Biochemist: The target is Immunity protein 8 from Pseudomonadota: MSIRLEIVDLRSLDVDDPGSWRPAAPEDVYLVFELEIGEADVSGAHVFQLLVATPEGVAAHHRGRALQAYDSMSERRNGLGIDAMLVLDRYRWSSLRDLLSQRVASCERATWAESLDCLRAKFFWEYEGLERR

The starting design is a 74-residue minibinder: QTVTGEQVRLIWENMVAVFGQYDASLNFALVIRDIDEVMETGDKERVLREVRENGNISPKLKALIPKLVDLILQ

This is the structural model for those sequences.
Amino acid sequence: MSIRLEIVDLRSLDVDDPGSWRPAAPEDVYLVFELEIGEADVSGAHVFQLLVATPEGVAAHHRGRALQAYDSMSERRNGLGIDAMLVLDRYRWSSLRDLLSQRVASCERATWAESLDCLRAKFFWEYEGLERR
Amino acid sequence: QTVTGEQVRLIWENMVAVFGQYDASLNFALVIRDIDEVMETGDKERVLREVRENGNISPKLKALIPKLVDLILQ
């Protein structure tokens, strides 16, 4: 009944190789990630962004400046999903992949359009705000 | 005023204990924004009312947020 979603690519705008990266302080991380998500066995993936942070990273960076910029982008794009952020206890690539996989799988619906509506509530979609205009 | 790093870790640990890591991960930023707003404005009643009336917040989270606010304000 549900389509299957696939993360086709996962990369960071802040770290060149996040899979092998070992931060100096794994408990104090705040990074922007991009995902390419599409329907399995169907060509054409869309780009999404989210912030990946630890609790300490949120405390240090997701306040004042960072929060205001993030909210402004969200409001401009669609007014959905207030904080496209994934928080984890410590930076671990395997933990990040598992949490992202669960979040994407939680959006599997009967169609791509329905799945996309869920994804747009949990991530910042690259085309947010461009439709209907 | 905003929550300290120690308070943020405490909030996180309580959320993980109640929800598990996945749901805590999903909702943490929203919780921090609500608590920061209470601390910044002093308007606990309004913030908690807006939480109760928000259809996008789960019943479990609606029950936990007031407890976290009380924990931090003490």
């Amino acid at each position: 009944m549900s389509i299957r979603l696939e993360i086709v690519d996962l990369r960071s705008l802040d770290v060149d190789d996040p899979g092998s990266w070992r931060p100096a302080a794994p408990e104090d991380v705040y990074l922007v990630f991009e995902l390419e998500i599409g329907e399995a066995d169907v060509s054409g993936a869309h780009v999404f962004q989210l912030l990946v942070a630890t609790p300490e990273g949120v405390a240090a960076h997701h306040r004042g400046r960072a929060l205001q910029a993030y909210d402004s982008m969200s409001e401009r794009r669609n007014g959905l999903g207030i904080d496209a952020m994934l928080v984890l206890d410590r930076y671990r690539w395997s933990s990040l992949r598992d949490l992202l996989s669960q979040r994407v799988a939680s959006c599997e619906r009967a169609t791509w359009a329905e799945s996309l509506d869920c994804l747009r509530a949990k991530f910042f979609w690259e085309y947010e705000g461009l439709e209907r205009r | 005023q905003t929550v300290t790093g120690e308070q943020v870790r405490l909030i996180w640990e309580n959320m993980v204990a109640v929800f598990g890591q996945y749901d805590a991960s999903l909702n943490f930023a929203l919780v921090i924004r609500d608590i920061d707003e209470v601390m910044e404005t002093g308007d606990k009643e309004r913030v908690l009312r807006e939480v109760r009336e928000n259809g996008n917040i789960s019943p479990k989270l609606k029950a936990l947020i007031p407890k976290l606010v009380d924990l931090i304000l003490q």

Where does it sit?

Structural biologist: Its first two helices cover a target surface that includes hydrophobic P55, V58 and the M85 to L88 strand, along with acidic E56, D83 and D89 and basic R103. All structures and binding changes here are computed, with no measurement to confirm them.

Biochemist: What does T2->H do in the binder?

Structural biologist: It is expected to enhance affinity, and is kept. The loop threonine grazes target R63, while histidine has no stable partner. Binder Y22 gains a hydrogen bond to target S106, but the local contacts offer no explanation.

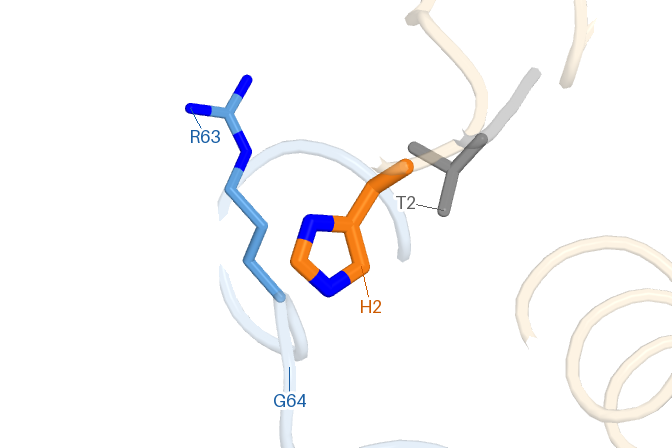
T2->H near target R63 and G64, with the old side chain gray, the new one orange and target residues blue. These views use one predicted model apiece and draw its polar contacts as dashes; the discussion ignores those that don't recur across predictions.

Biochemist: And Q21->F with A29->Y?

Structural biologist: That mutant ranks lower and is dropped. Binder F21 rests against target L88 and L99, where glutamine only brushed L99, and Y29 reaches beyond target M85 to V58, H62, L67 and D71. However, the binder shifts, and its Y22 loses target R103 and S106. The added bulk may displace existing contacts.

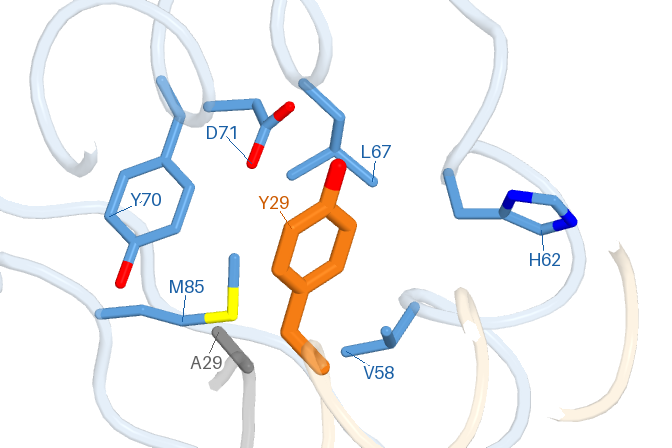
A29->Y with target V58, H62, L67, D71 and M85.

Biochemist: What about L30->I, D34->L and E37->L?

Structural biologist: Predicted binding is about the same, so they are not kept. None of the original residues touches the target consistently. Binder I30 now meets target I82 and L34 meets target L80, while position 37 stays free. The extra hydrophobic contact brings no evident net gain.

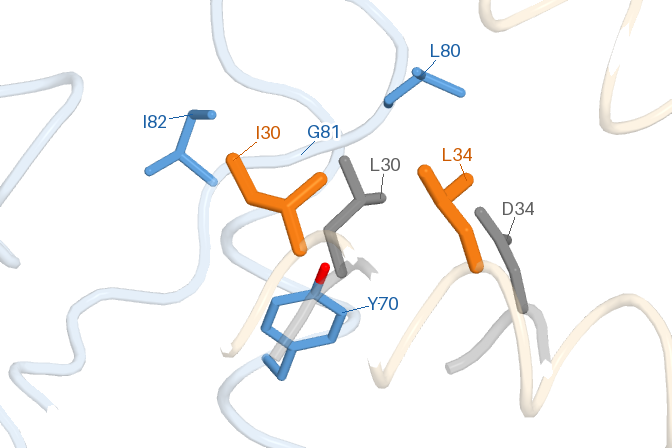
L30->I and D34->L beside target L80, G81 and I82.

Biochemist: How does R9->L with F28->L fare?

Structural biologist: It is expected to be a far weaker binder and is discarded. Binder R9 formed salt bridges with target E56 and D89, and F28 lay against target P55, V58 and V87. The mutant cannot be placed reliably, so its contacts are unknown. Losing the charge pairing is a plausible cause, though the replacements are not separated.

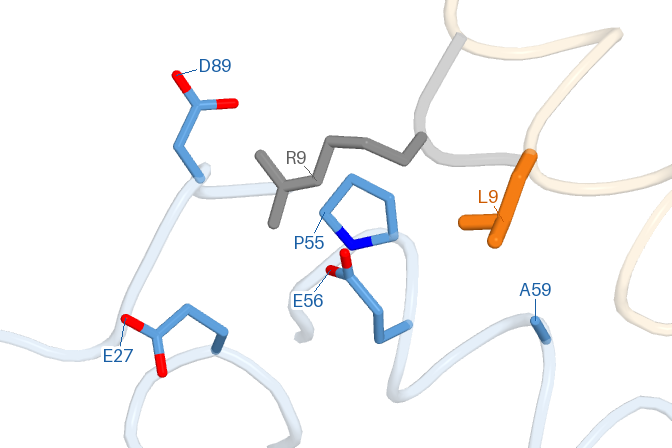
R9->L with target P55, E56 and D89.

Biochemist: What happens with Y22->D?

Structural biologist: The calculation favors it, and it joins H2 in the best design so far. Tyrosine lay against target Q102 and R103 and hydrogen-bonded to S106. Aspartate forms salt bridges with target R103 and K122, suggesting that this basic patch prefers a negative partner. The binder also shifts: its Q21 gains a hydrogen bond to the target V87 backbone and its S25 settles against target L86 and V87, while its W12 loses some packing.

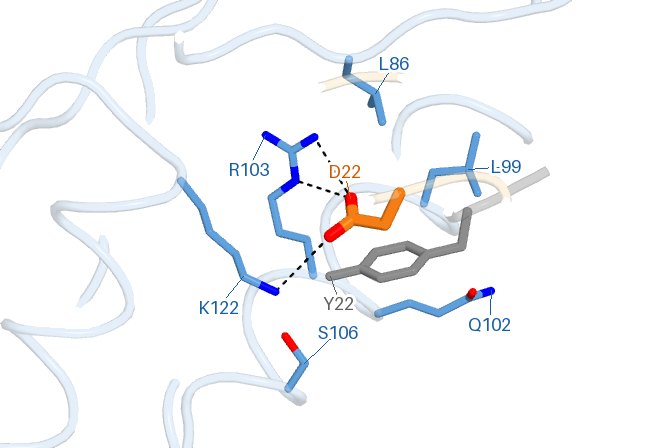
Y22->D among target Q102, R103, S106 and K122.

Biochemist: And E40->K?

Structural biologist: It is predicted to impair binding greatly, so E40 stays. Neither side chain has a lasting target contact, yet the binder adopts a different pose. Reversing a charge could alter longer-range electrostatics, but direct contacts do not explain the result.

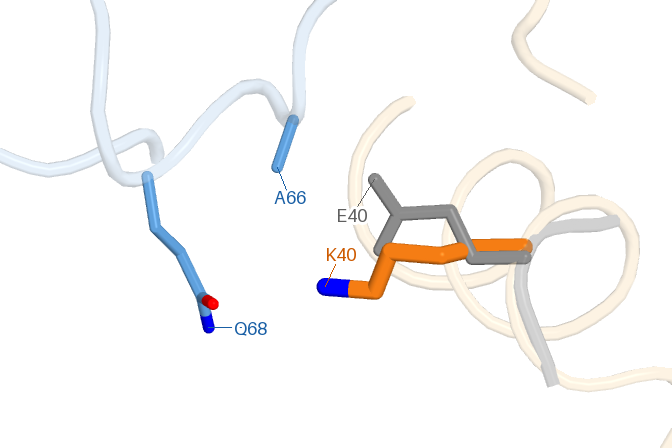
E40->K near target A66 and Q68, with the old binder laid onto the new pose.

Biochemist: What of L26->A with V47->M?

Structural biologist: The pair is expected to reduce affinity and is left out. Binder L26 lay against target R103 and K122, whose long side chains offer nonpolar surface as well as charge. Alanine only skims target I82 and D83. Position 47, in the third helix, is off the interface either way, so lost leucine packing is the likelier cause, though an effect on the fold is possible.

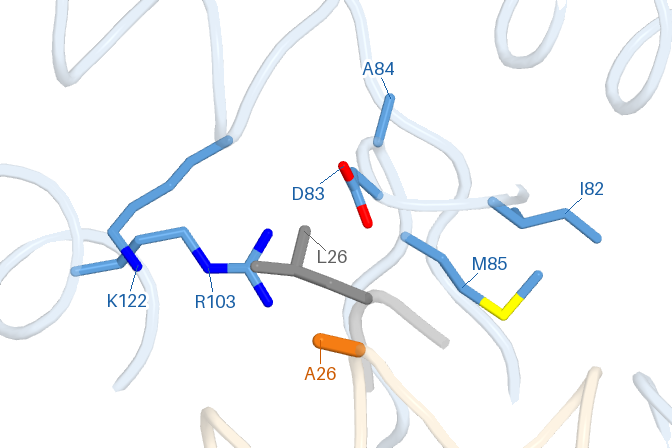
L26->A with target I82, D83, R103 and K122.

Biochemist: How about A29->L and I32->V?

Structural biologist: This mutant ranks higher, and both are carried forward. Binder A29 touched target H62 and M85, whereas leucine reaches Y70, D83 and M85. Position 32 moves from target A59 to V58. As the pose shifts, binder R33 gains a salt bridge to target D71, and binder D36 meets target H62. The helix may fit more snugly, but neither replacement can take sole credit.

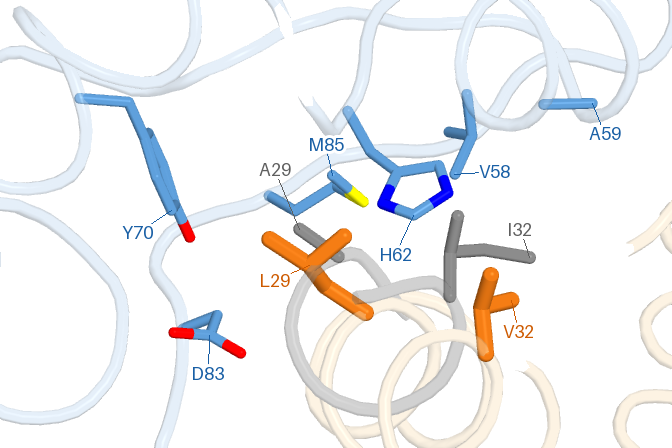
A29->L and I32->V with target V58, A59, H62, Y70, D83 and M85.

Biochemist: What do V8->A, F28->V and D34->I do together?

Structural biologist: They are predicted to improve binding, and all enter the best design so far. Binder A8 keeps target P55 but loses A59. Binder F28 covered target P55, V58, M85 and V87, whereas valine just grazes V87. Position 34 has no regular partner before or after. Elsewhere, binder R9, L29 and L30 gain packing against target E56, H62 and L80 respectively, although the salt bridge to target D71 goes. Smaller side chains may let their neighbors settle better.

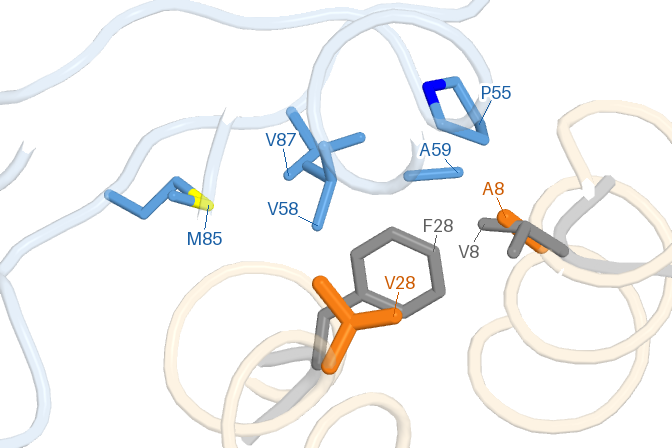
F28->V and V8->A with target P55, V58, A59, M85 and V87.

Biochemist: And S25->W?

Structural biologist: It is disfavored by the calculation, so serine remains. Serine sat against target L86 and V87 and hydrogen-bonded to the V87 backbone. Tryptophan reaches target L50, L86 and R103, but the binder shifts, and its W12 and Q21 lose their hydrogen bonds to target D89 and V87. A large ring probably fits poorly this close to the strand.

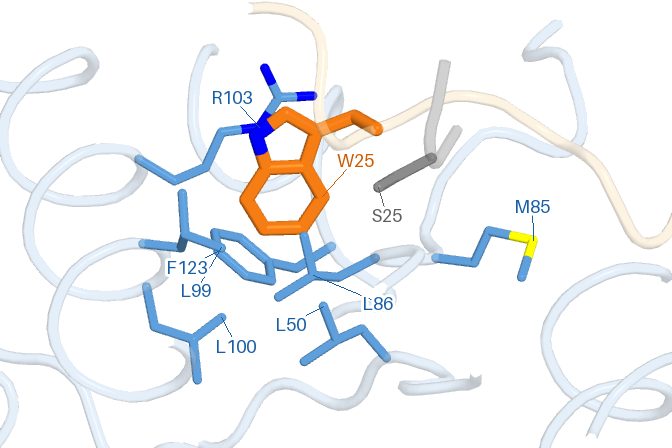
S25->W among target L50, L86 and R103.

Biochemist: What does G5->N give?

Structural biologist: A binder expected to be weaker, so glycine is retained. Glycine lightly touched target E56 and A59. Asparagine leans on E56, while binder L30 loses target I82. A side chain here might nudge the helices, though the contacts give no clear reason.

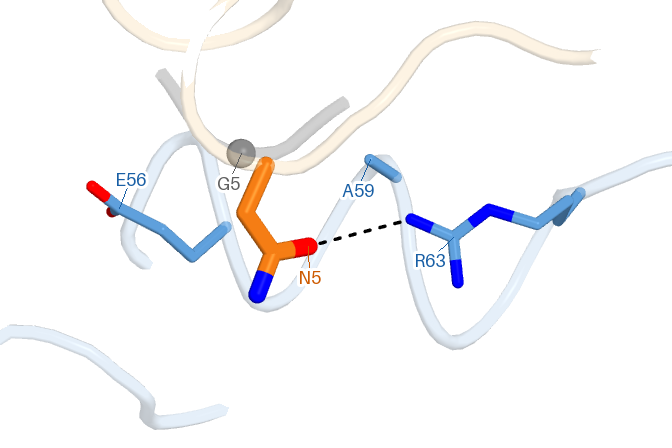
G5->N near target E56, A59 and R63.

Biochemist: And N27->D?

Structural biologist: It ranks about level and is not adopted. Asparagine only brushed target R77, and aspartate makes no persistent contact despite its complementary charge. Binder N56 picks up target L80 without apparent benefit.

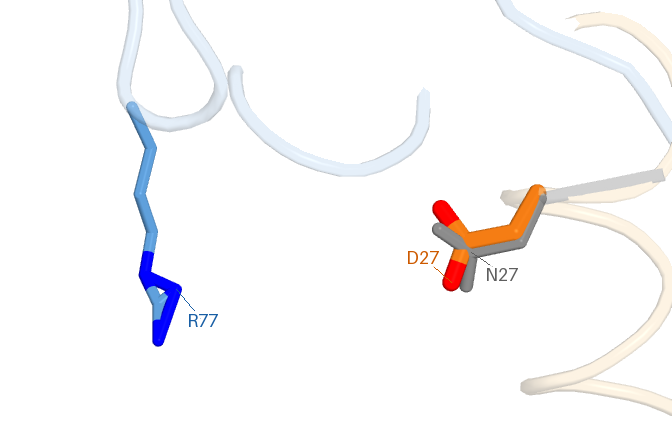
N27->D with target R77.

Biochemist: What about V3->A, A8->H and L26->M?

Structural biologist: Together they are expected to reduce affinity sharply, and none is kept. Position 3 grazes target A59 either way. Histidine extends from target P55 to V58 and A59, while methionine keeps target K122 but loses R103 and the backbone-mediated hydrogen bond to R77. Binder W12 loses its hydrogen bond to target D89, binder E13 comes near that like charge, and binder L30 leaves target L80 and I82. Crowding at position 8 and poorer packing at 26 could both contribute.

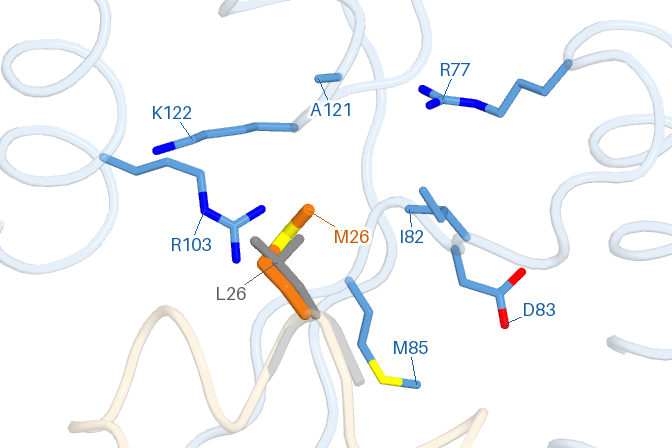
L26->M with target R77, R103 and K122.

Biochemist: How does S25->N with N54->M compare?

Structural biologist: It ranks far lower and is set aside. Binder N25 still hydrogen-bonds to the target V87 backbone but loses L86, and loop position 54 gives up a faint contact with target L80. Binder W12 and Q21 lose the same hydrogen bonds as with tryptophan at 25. That suggests little spare room there, although M54 may share the blame.

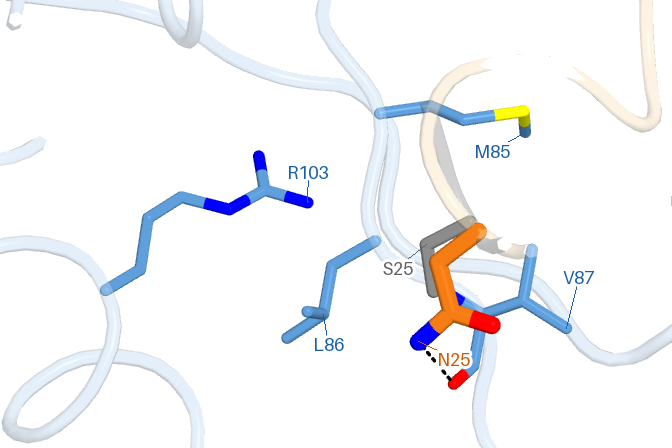
S25->N beside target M85, L86, V87 and R103.

Biochemist: What happens with A8->T?

Structural biologist: Little change in affinity is predicted, and alanine stays. Threonine adds target V58 to the P55 contact, while binder W12 trades its hydrogen bond to target D89 for packing. These changes may cancel.

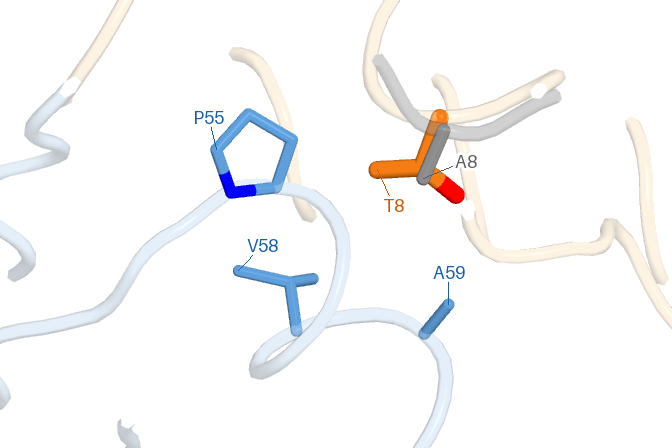
A8->T with target P55, V58 and A59.

Biochemist: And D22->I?

Structural biologist: It is predicted to impair binding, so aspartate is retained. The salt bridge to target R103 disappears, and isoleucine only skims R103, S106 and K122. Binder L26 and L30 also lose target R103 and I82, respectively. This again suggests that negative charge matters here.

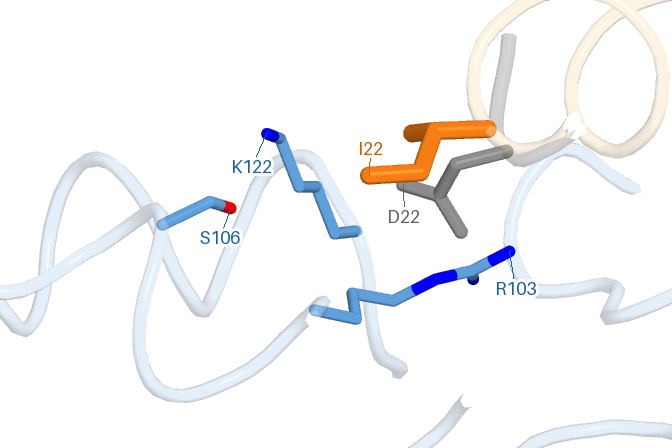
D22->I near target R103, S106 and K122.

Biochemist: Which design ranks highest overall?

Structural biologist: The one carrying T2->H, V8->A, Y22->D, F28->V, A29->L, I32->V and D34->I. It is expected to be a far stronger binder than the start, and its interface is modelled with confidence.

Its sequence is: QHVTGEQARLIWENMVAVFGQDDASLNVLLVVRIIDEVMETGDKERVLREVRENGNISPKLKALIPKLVDLILQ

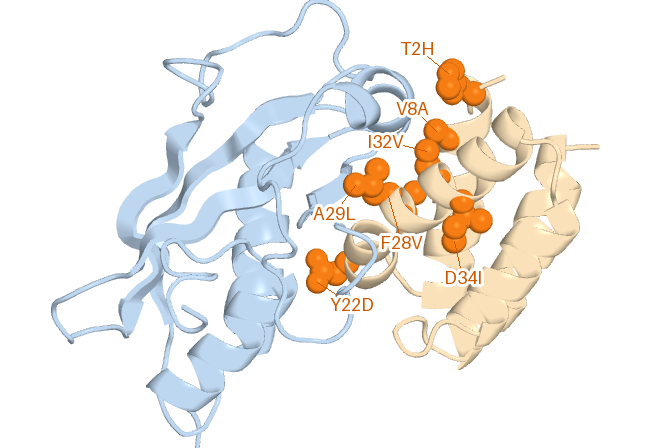
The final complex, with the target pale blue, the binder pale orange and side chains that differ from the start as orange spheres.

Biochemist: So what does this target want from a binder?

Structural biologist: The predictions favor complementary charges around a closely fitted center. On the binder's first helix, that means R9 pairing with target E56 and D89, and W12 covering target P55 and V87 while hydrogen-bonding to D89. On the second, they favor acidic D22 against target R103, with Q21 and a small S25 hydrogen-bonding to the target V87 backbone.

Aliphatic side chains supply the favored packing: binder L26 against target R103 and K122, L29 against target H62 and M85, L30 against target L80 and I82, and V32 against target V58 and H62. Modest side chains suffice at binder positions 8 and 28, though much of this packing evidence comes from combined replacements.

The predictions disfavor enlarging binder G5 or S25, removing the charge at 22 or reversing it at 40, and probably losing R9 or L26. Bulky replacements that add contacts at the expense of existing hydrogen bonds tend to rank lower.